# Mutations in a minibinder against integration host factor subunit alpha

Target, bacterial integration host factor subunit alpha: MTCTKSILIEKISDTFDQHPSQSKEVVETLIEIMKSTLASGEDIMISGFGKFQVIEKTPRKGRNPATGDAMILKKRRVVTFKCAGKLKNKMNQQETRDYEPV

Starting binder, 85 residues: SNSSLMKAKLAVILVKILLPTAILLLAEEGEVEAEFEFTEDLLNFMYDFIDDQYPNDEEGEEMKKKSKKLARELFDMAKEQQKKQ

The predicted pose of the binder on its target:
Amino acid sequence: MTCTKSILIEKISDTFDQHPSQSKEVVETLIEIMKSTLASGEDIMISGFGKFQVIEKTPRKGRNPATGDAMILKKRRVVTFKCAGKLKNKMNQQETRDYEPV
Amino acid sequence: SNSSLMKAKLAVILVKILLPTAILLLAEEGEVEAEFEFTEDLLNFMYDFIDDQYPNDEEGEEMKKKSKKLARELFDMAKEQQKKQ
């Protein structure tokens, strides 16, 4: 199943029993904010959760596999995630890999 | 319940839950590449965040359950989509 705006809107609406127009507003506002933030080159900071960091990488040289013609791949924007709020827990080490059931 | 306050809280929570999958949407459009993985650690971090957002009364516990269900569903869908890339 491919993630689409329509699927996100549907899942939110079904989960919280709310009108799809409300769910659409949340999803579309998020996408708009992300596009604006990416266009300015800024990181997306989420208080208490983490940071999505945007890095612009150099274009890569490539070839069209069907024709062999040289082609220049577009500039790349890469998003990474850094967990701000849970970093200490990970660095304090895992005491166990699995949680024992009670 | 106070529907106005609860709606505002839900919208903020949804933004955070949706953000990783929204990045995948942008990646499918060719806007960015995503260099993070949908690991169980990320999902557990979302669960902890959700737990902190709602009170421990009956309504709050129901909202936690719904929010975690959504987070799991989006997480599983996103992992499957990344495997196809």

The site combines a helical surface of the target (L8, I12, F16, L30, M34, L38) with strands carrying I46, F49, F52 and R76 to F81. Binder helix 1 runs across both, the following loop pairs with target R77 and V79, helix 2 meets target F49 and F81, and helix 3 lies along the target's first helix.

Nothing here is measured; all structures and effects on binding are computed predictions. Each mutant is made from and compared with the reference, the best design so far, initially the starting binder. Mutations always refer to the binder.

## A11->L, L19->P, L74->Q

Predicted binding under these mutations is severely impaired. The mutant cannot be placed reliably on the target. In the reference, A11 has no steady contact, L19 rests against target L30, M34, I44, I46 and F52, and L74 meets target L8. Proline lacks the amide hydrogen a helix needs, so distortion of helix 1 is a plausible cause, though the mutations are not separated.

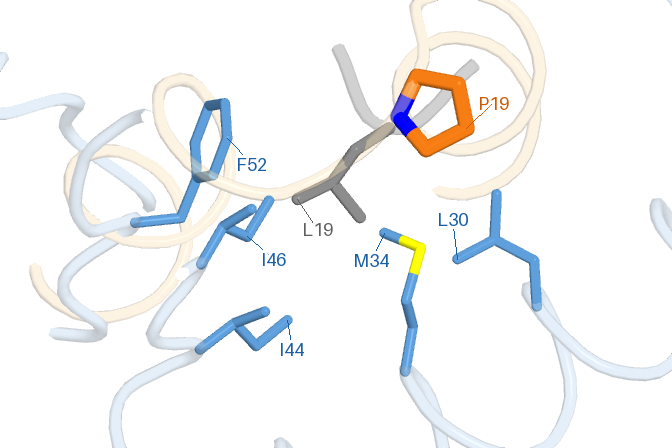
L19->P, overlaid on the reference pose near target L30, M34, I46 and F52, with the old side chain gray, the new one orange and target residues blue. Each close-up shows one of several predicted models, with close polar atoms joined by dashes; the text goes by what most predictions agree on, which may be fewer bonds.

## A11->L, L25->E, F36->I

Set against the reference, this mutant is inferior in predicted binding. L11 reaches target L30, while E25 trades nonpolar contacts with target C3, T4 and I31 for salt bridges to K5 and K35, close to the like-charged target E32. I36 only grazes target V79, whereas phenylalanine also covered F52 and F81. Binder L14, L18 and L19 lose contacts too, which may outweigh gains at V15, A22 and I23.

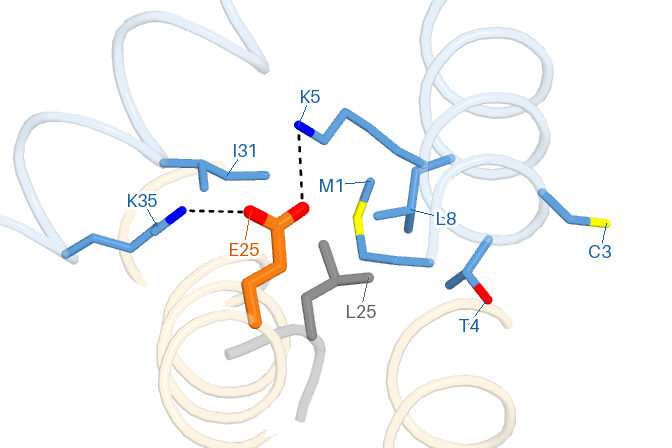
L25->E with target T4, K5, I31 and K35.

## K7->F, L18->F, L26->F

With these mutations, the binder is expected to bind worse. No dependable pose emerges. K7 was peripheral, but L18 fitted against target L8, I12 and L30, and L26 against target M34 and K35. Rigid aromatic rings may be too bulky for those spaces.

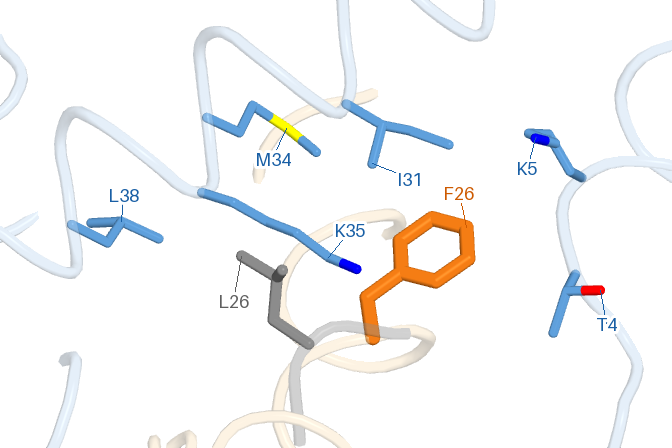
L26->F with target M34, K35 and L38.

## K16->A, L19->A, F36->I

Predicted affinity following these mutations turns out higher, although all three side chains shrink. A16 gives up contact with target I46 and a hydrogen bond to the S47 backbone, lightly touching target F49 instead. A19 retains only target F52, and I36 skims target F52 and V79. Binder V15 and T21 gain contacts with target I46 and L8, respectively, so reduced bulk may let helix 1 settle differently. This mutant becomes the reference.

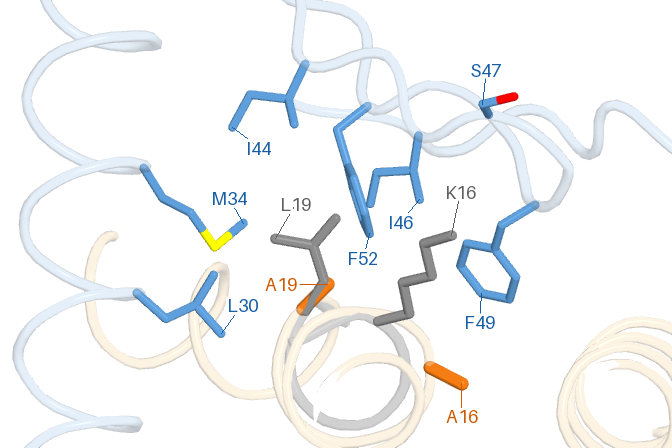
L19->A and K16->A with target M34, I46, S47, F49 and F52.

## T21->I, I36->G, F45->E

Modelled binding under these mutations is impaired. I21 keeps target L8 and exchanges C3 for I31, but G36 has no steady contact. E45 retains target C83 while losing F49 and F81. A charge beside this aromatic patch, or extra loop flexibility from glycine, could account for the decline.

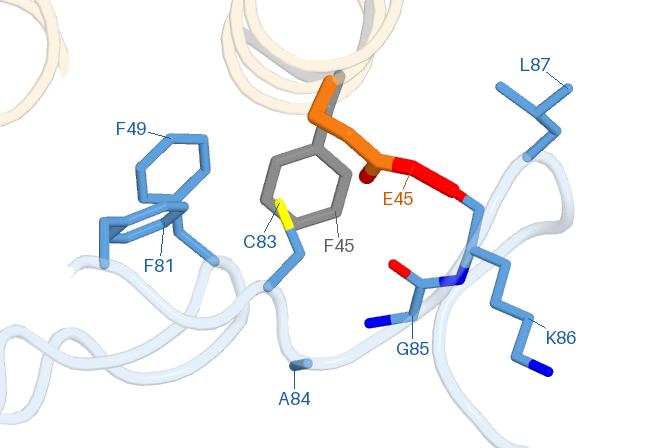
F45->E with target F49, F81 and C83.

## K9->F, L25->I, L70->K

Compared with the reference, this mutant's predicted binding is far inferior. Its position on the target is unresolved. F9 cannot make the hydrogen bond that K9 made to target Q18, and I25 places a branched, less helix-friendly residue where leucine met target C3, T4 and K5. K70 brings a positive charge to a position that lay against target I12, T15, F16 and the positive K11, a likely mismatch.

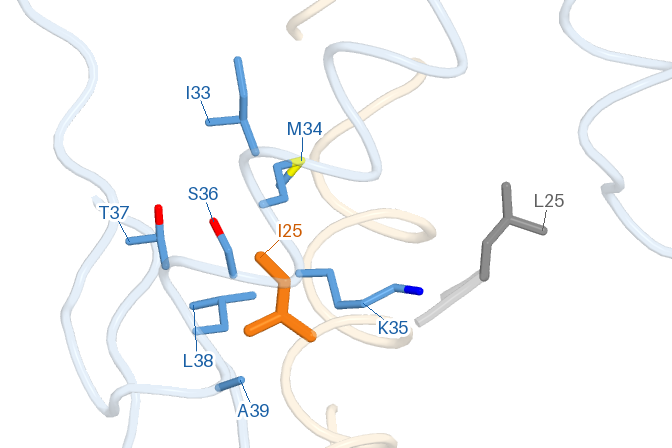
L25->I, overlaid on the reference pose, with target M34, K35 and L38.

## I13->V, I23->M, L26->Y

With these mutations, the modelled binder ends up binding worse. The shorter V13 loses target I12 and F16. M23 keeps target M34, F52 and V79 and adds L38, while Y26 moves from target M34 to L38, retaining K35. Lost nonpolar contact at position 13 may contribute, but the individual effects are unknown.

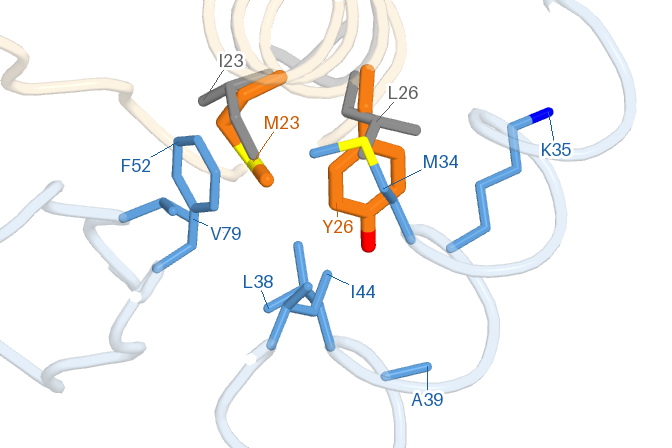
I23->M and L26->Y with target M34, K35, L38, F52 and V79.

## V15->A, E28->A, F45->S

Predicted affinity following these mutations is essentially unchanged. A15 brushes target L30 and I46, where valine sat against I46 and F49, and A28 loses a marginal contact with target T2. S45 only skims target F49 and C83 and no longer reaches F81. The ring at position 45 therefore seems dispensable in this combination. The reference is retained.

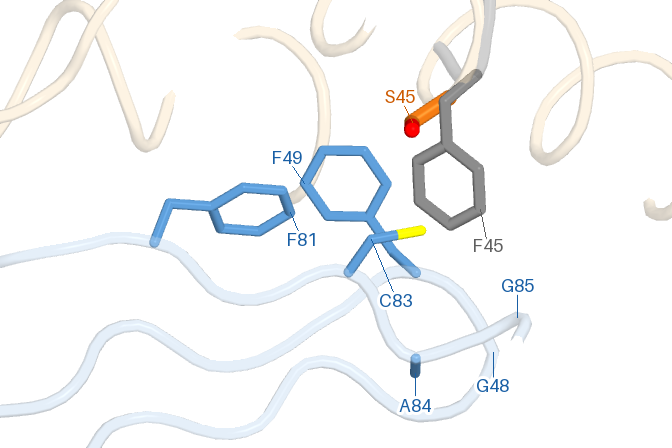
F45->S with target F49, F81 and C83.

## L14->F, L70->W, L74->A

Predicted binding under these mutations is strongly impaired. F14 keeps target V26 but swaps L30 for I12 and F16. W70 gains target L8 at the expense of T15 and F16, and A74 hardly reaches L8. Binder M77 and Q81 also lose their hold on target C3. Two large rings and a shortened side chain probably fit the target's first helix less well than the leucines do.

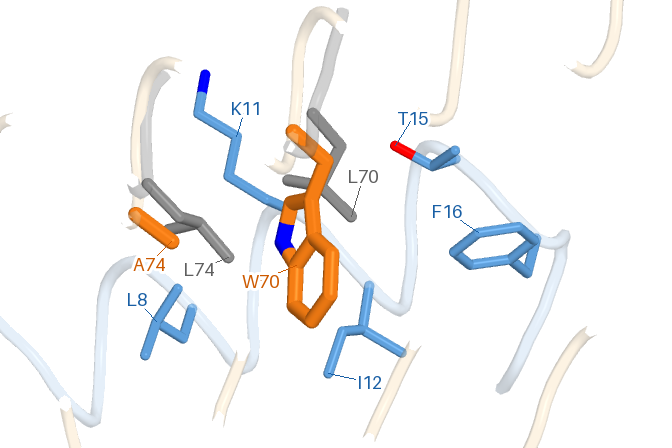
L70->W and L74->A with target L8, K11, I12, T15 and F16.

## V15->A, L25->E, K84->Q

Set against the reference, this mutant is superior in predicted binding. A15 again makes only light contacts, and position 84 has no steady contact before or after. E25 leaves target C3 and T4 and forms salt bridges with K5 and K35, despite the nearby target E32. Binder I23 and L26 gain target L38, and A22 gains I31.

Charge pairing is a plausible contributor, but the same bridges appeared in the weaker mutant containing A11->L, so they do not guarantee a gain. All three mutations enter the reference.

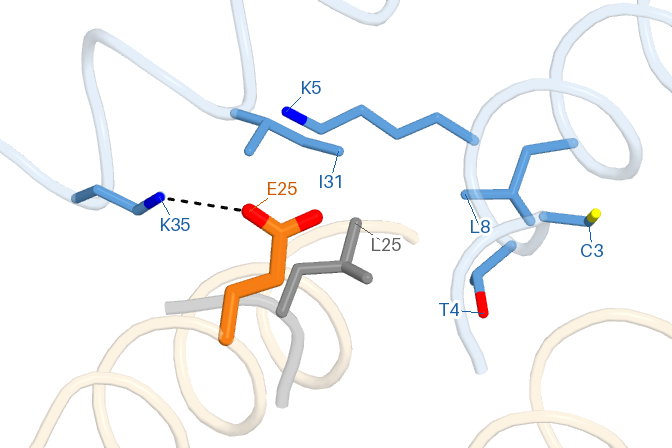
L25->E with target K5, I31 and K35.

## E25->Q, V32->S, S67->L

With these mutations, the binder is expected to bind much worse. The model finds no convincing pose. Q25 removes the charge paired with target K5 and K35, S32 puts a polar group where valine met target R77 and V79, and L67 adds bulk where serine grazed target F16. Any of these could contribute.

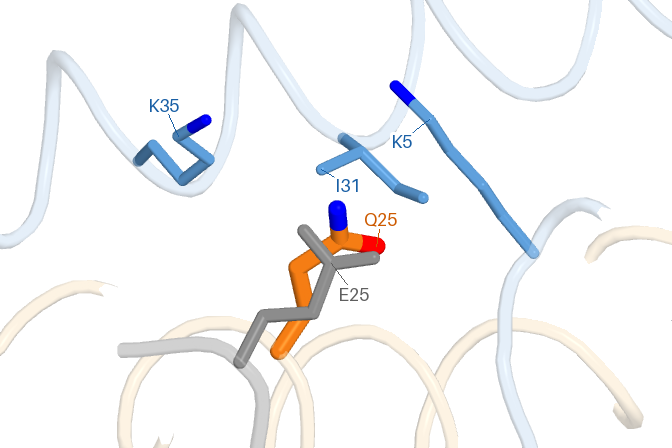
E25->Q with target K5, I31 and K35.

## E25->D, E35->V, F49->I

Predicted affinity following these mutations turns out far lower. D25 still touches target K35 but forms neither salt bridge, suggesting that aspartate is too short. V35 keeps target V78 but loses the salt bridge to K57 and the backbone hydrogen bond to V79. Binder I49 retains target I46 and F49 but loses G48. Weakened polar anchoring at two separate places is a likely explanation.

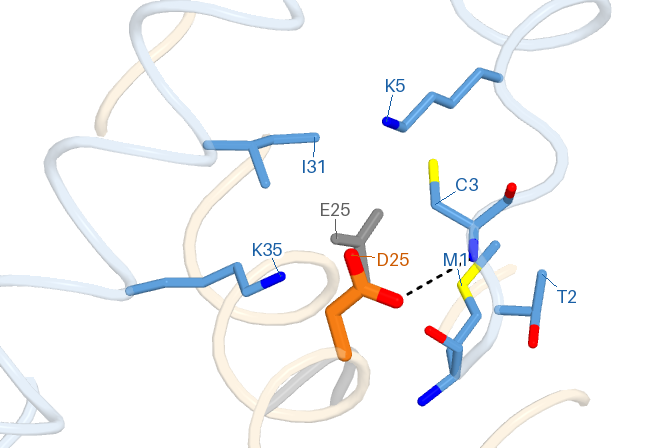
E25->D with target K5, I31 and K35.

## A15->V, A22->Q, E73->Y

Modelled binding under these mutations is greatly impaired. The pose shifts, and V15 loses the light contacts of alanine. Q22 keeps target I31 but loses M34, while Y73 touches target K11 without the former salt bridge. Valine at 15 was tolerated in earlier references, so suspicion falls more on the lost charge pair and on a long polar residue at 22.

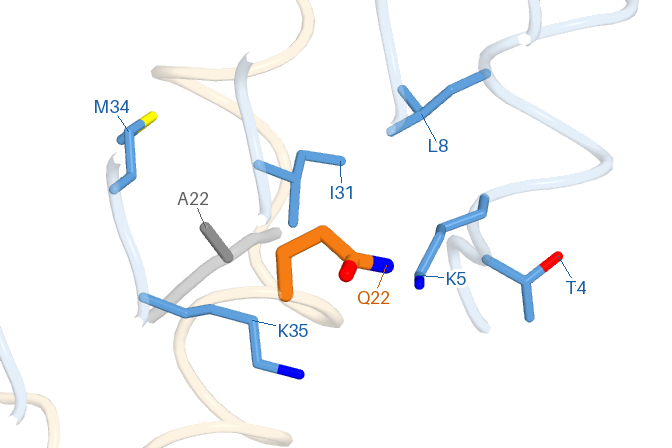
A22->Q with target I31, M34 and K35.

## L26->Y, E28->F, E35->L

Against the reference, this mutant's predicted binding is far inferior. Y26 loses target K35 and L38, and F28 finds no steady partner. L35 preserves the contact with target V78 and the backbone bond to V79, but cannot pair with K57. Binder E25 also loses its bridge to target K5. Preserving the backbone pairing appears insufficient to offset these side-chain losses.

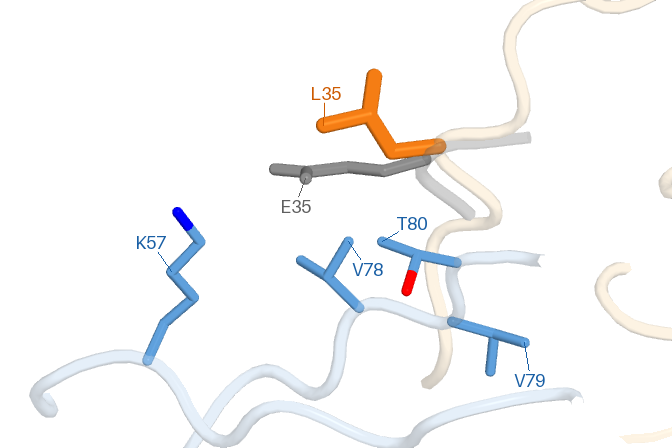
E35->L with target K57, V78 and V79.

## A22->G, E28->D, V32->L

With these mutations, the modelled binder ends up binding much worse. G22 loses target I31 and M34, and D28 loses a faint contact with target M1. L32 keeps target R77 and V79 and adds L38, but the pose shifts and binder L10, L14 and A16 lose contacts. Glycine may loosen helix 1, or the larger leucine may displace it.

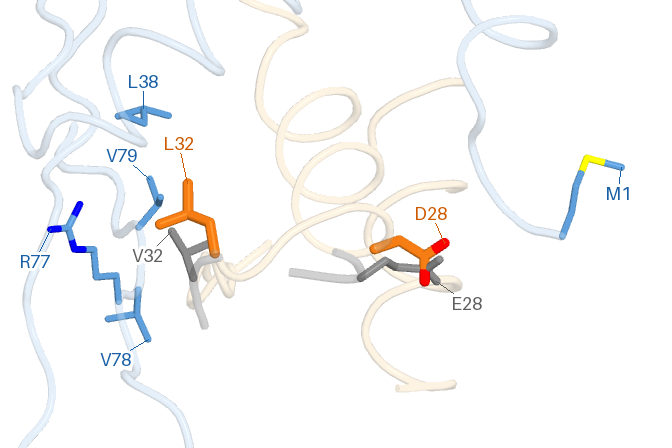
V32->L and E28->D with target M1, L38, R77 and V79.

## V12->R, F45->S, Y54->F

Predicted affinity following these mutations turns out higher. V12 only grazed target I46, whereas R12 forms a hydrogen bond to the target S47 backbone. S45 keeps target F49 but gives up F81 and C83, and position 54 stays without steady contact. Since F45->S earlier belonged to a neutral mutant, the new hydrogen bond is an attractive explanation, though it is not isolated. This mutant becomes the reference.

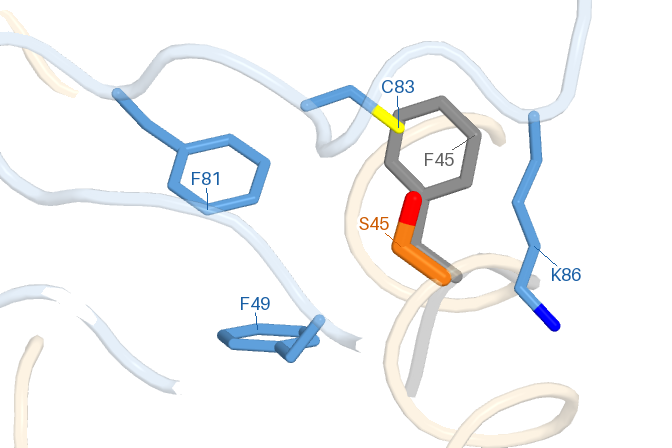
F45->S with target F49, F81 and C83.

## A19->R, A22->P, L70->F

Predicted binding under these mutations is severely impaired. No reliable complex is obtained. R19 places a long, charged side chain where alanine faced target M34 and F52. P22 probably disrupts the helix beside target I31 and M34, and F70 adds bulk where leucine fitted against target K11, I12, T15 and F16.

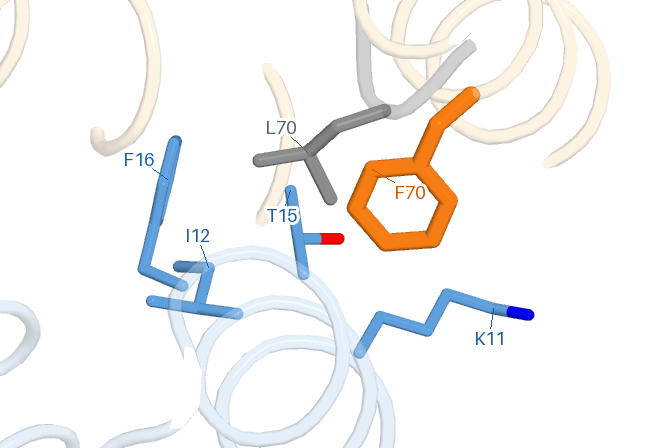
L70->F, overlaid on the reference pose, with target K11, I12, T15 and F16.

## The best design and what the predictions favor

The best design carries V12->R, V15->A, K16->A, L19->A, L25->E, F36->I, F45->S, Y54->F and K84->Q. Its predicted binding is far better than that of the starting binder, and its interface is modelled with confidence.

Final binder: SNSSLMKAKLARILAAILAPTAILELAEEGEVEAEIEFTEDLLNSMYDFIDDQFPNDEEGEEMKKKSKKLARELFDMAKEQQKQQ

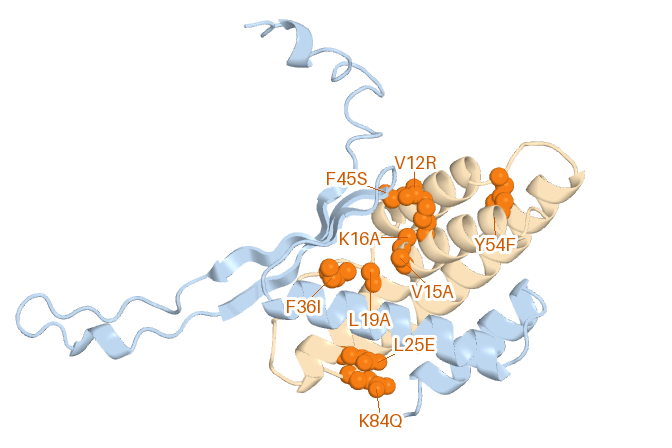
The final complex, with the target pale blue, the binder pale orange and side chains that differ from the start as orange spheres.

Because the mutations come in groups, preferences at single positions remain inferences. The predictions favor an intact helix 1 with alanines at 15, 16, 19 and 22, facing the nonpolar surface around target I31, M34, I46, F49 and F52. Medium aliphatic residues complete the fit: binder L18 against target L8, I23 and L26 against target L38, and L70 and L74 along the target's first helix. Binder M46 and F49 cover target F49, and position 45 can be small.

Around this core, the favored design pairs glutamates with the target's basic residues: binder E25 with K5 and K35, E29 with K35, E33 with R76, E35 with K57, and E73 with K11. The binder loop keeps its backbone bonds to target R77 and V79, and binder R12 reaches the target S47 backbone.

The predictions argue against proline or glycine in helix 1, aromatic residues at 18, 26 or 70, positive charge at 19 or 70, and shortening or neutralizing the paired glutamates at 25, 35 and 73.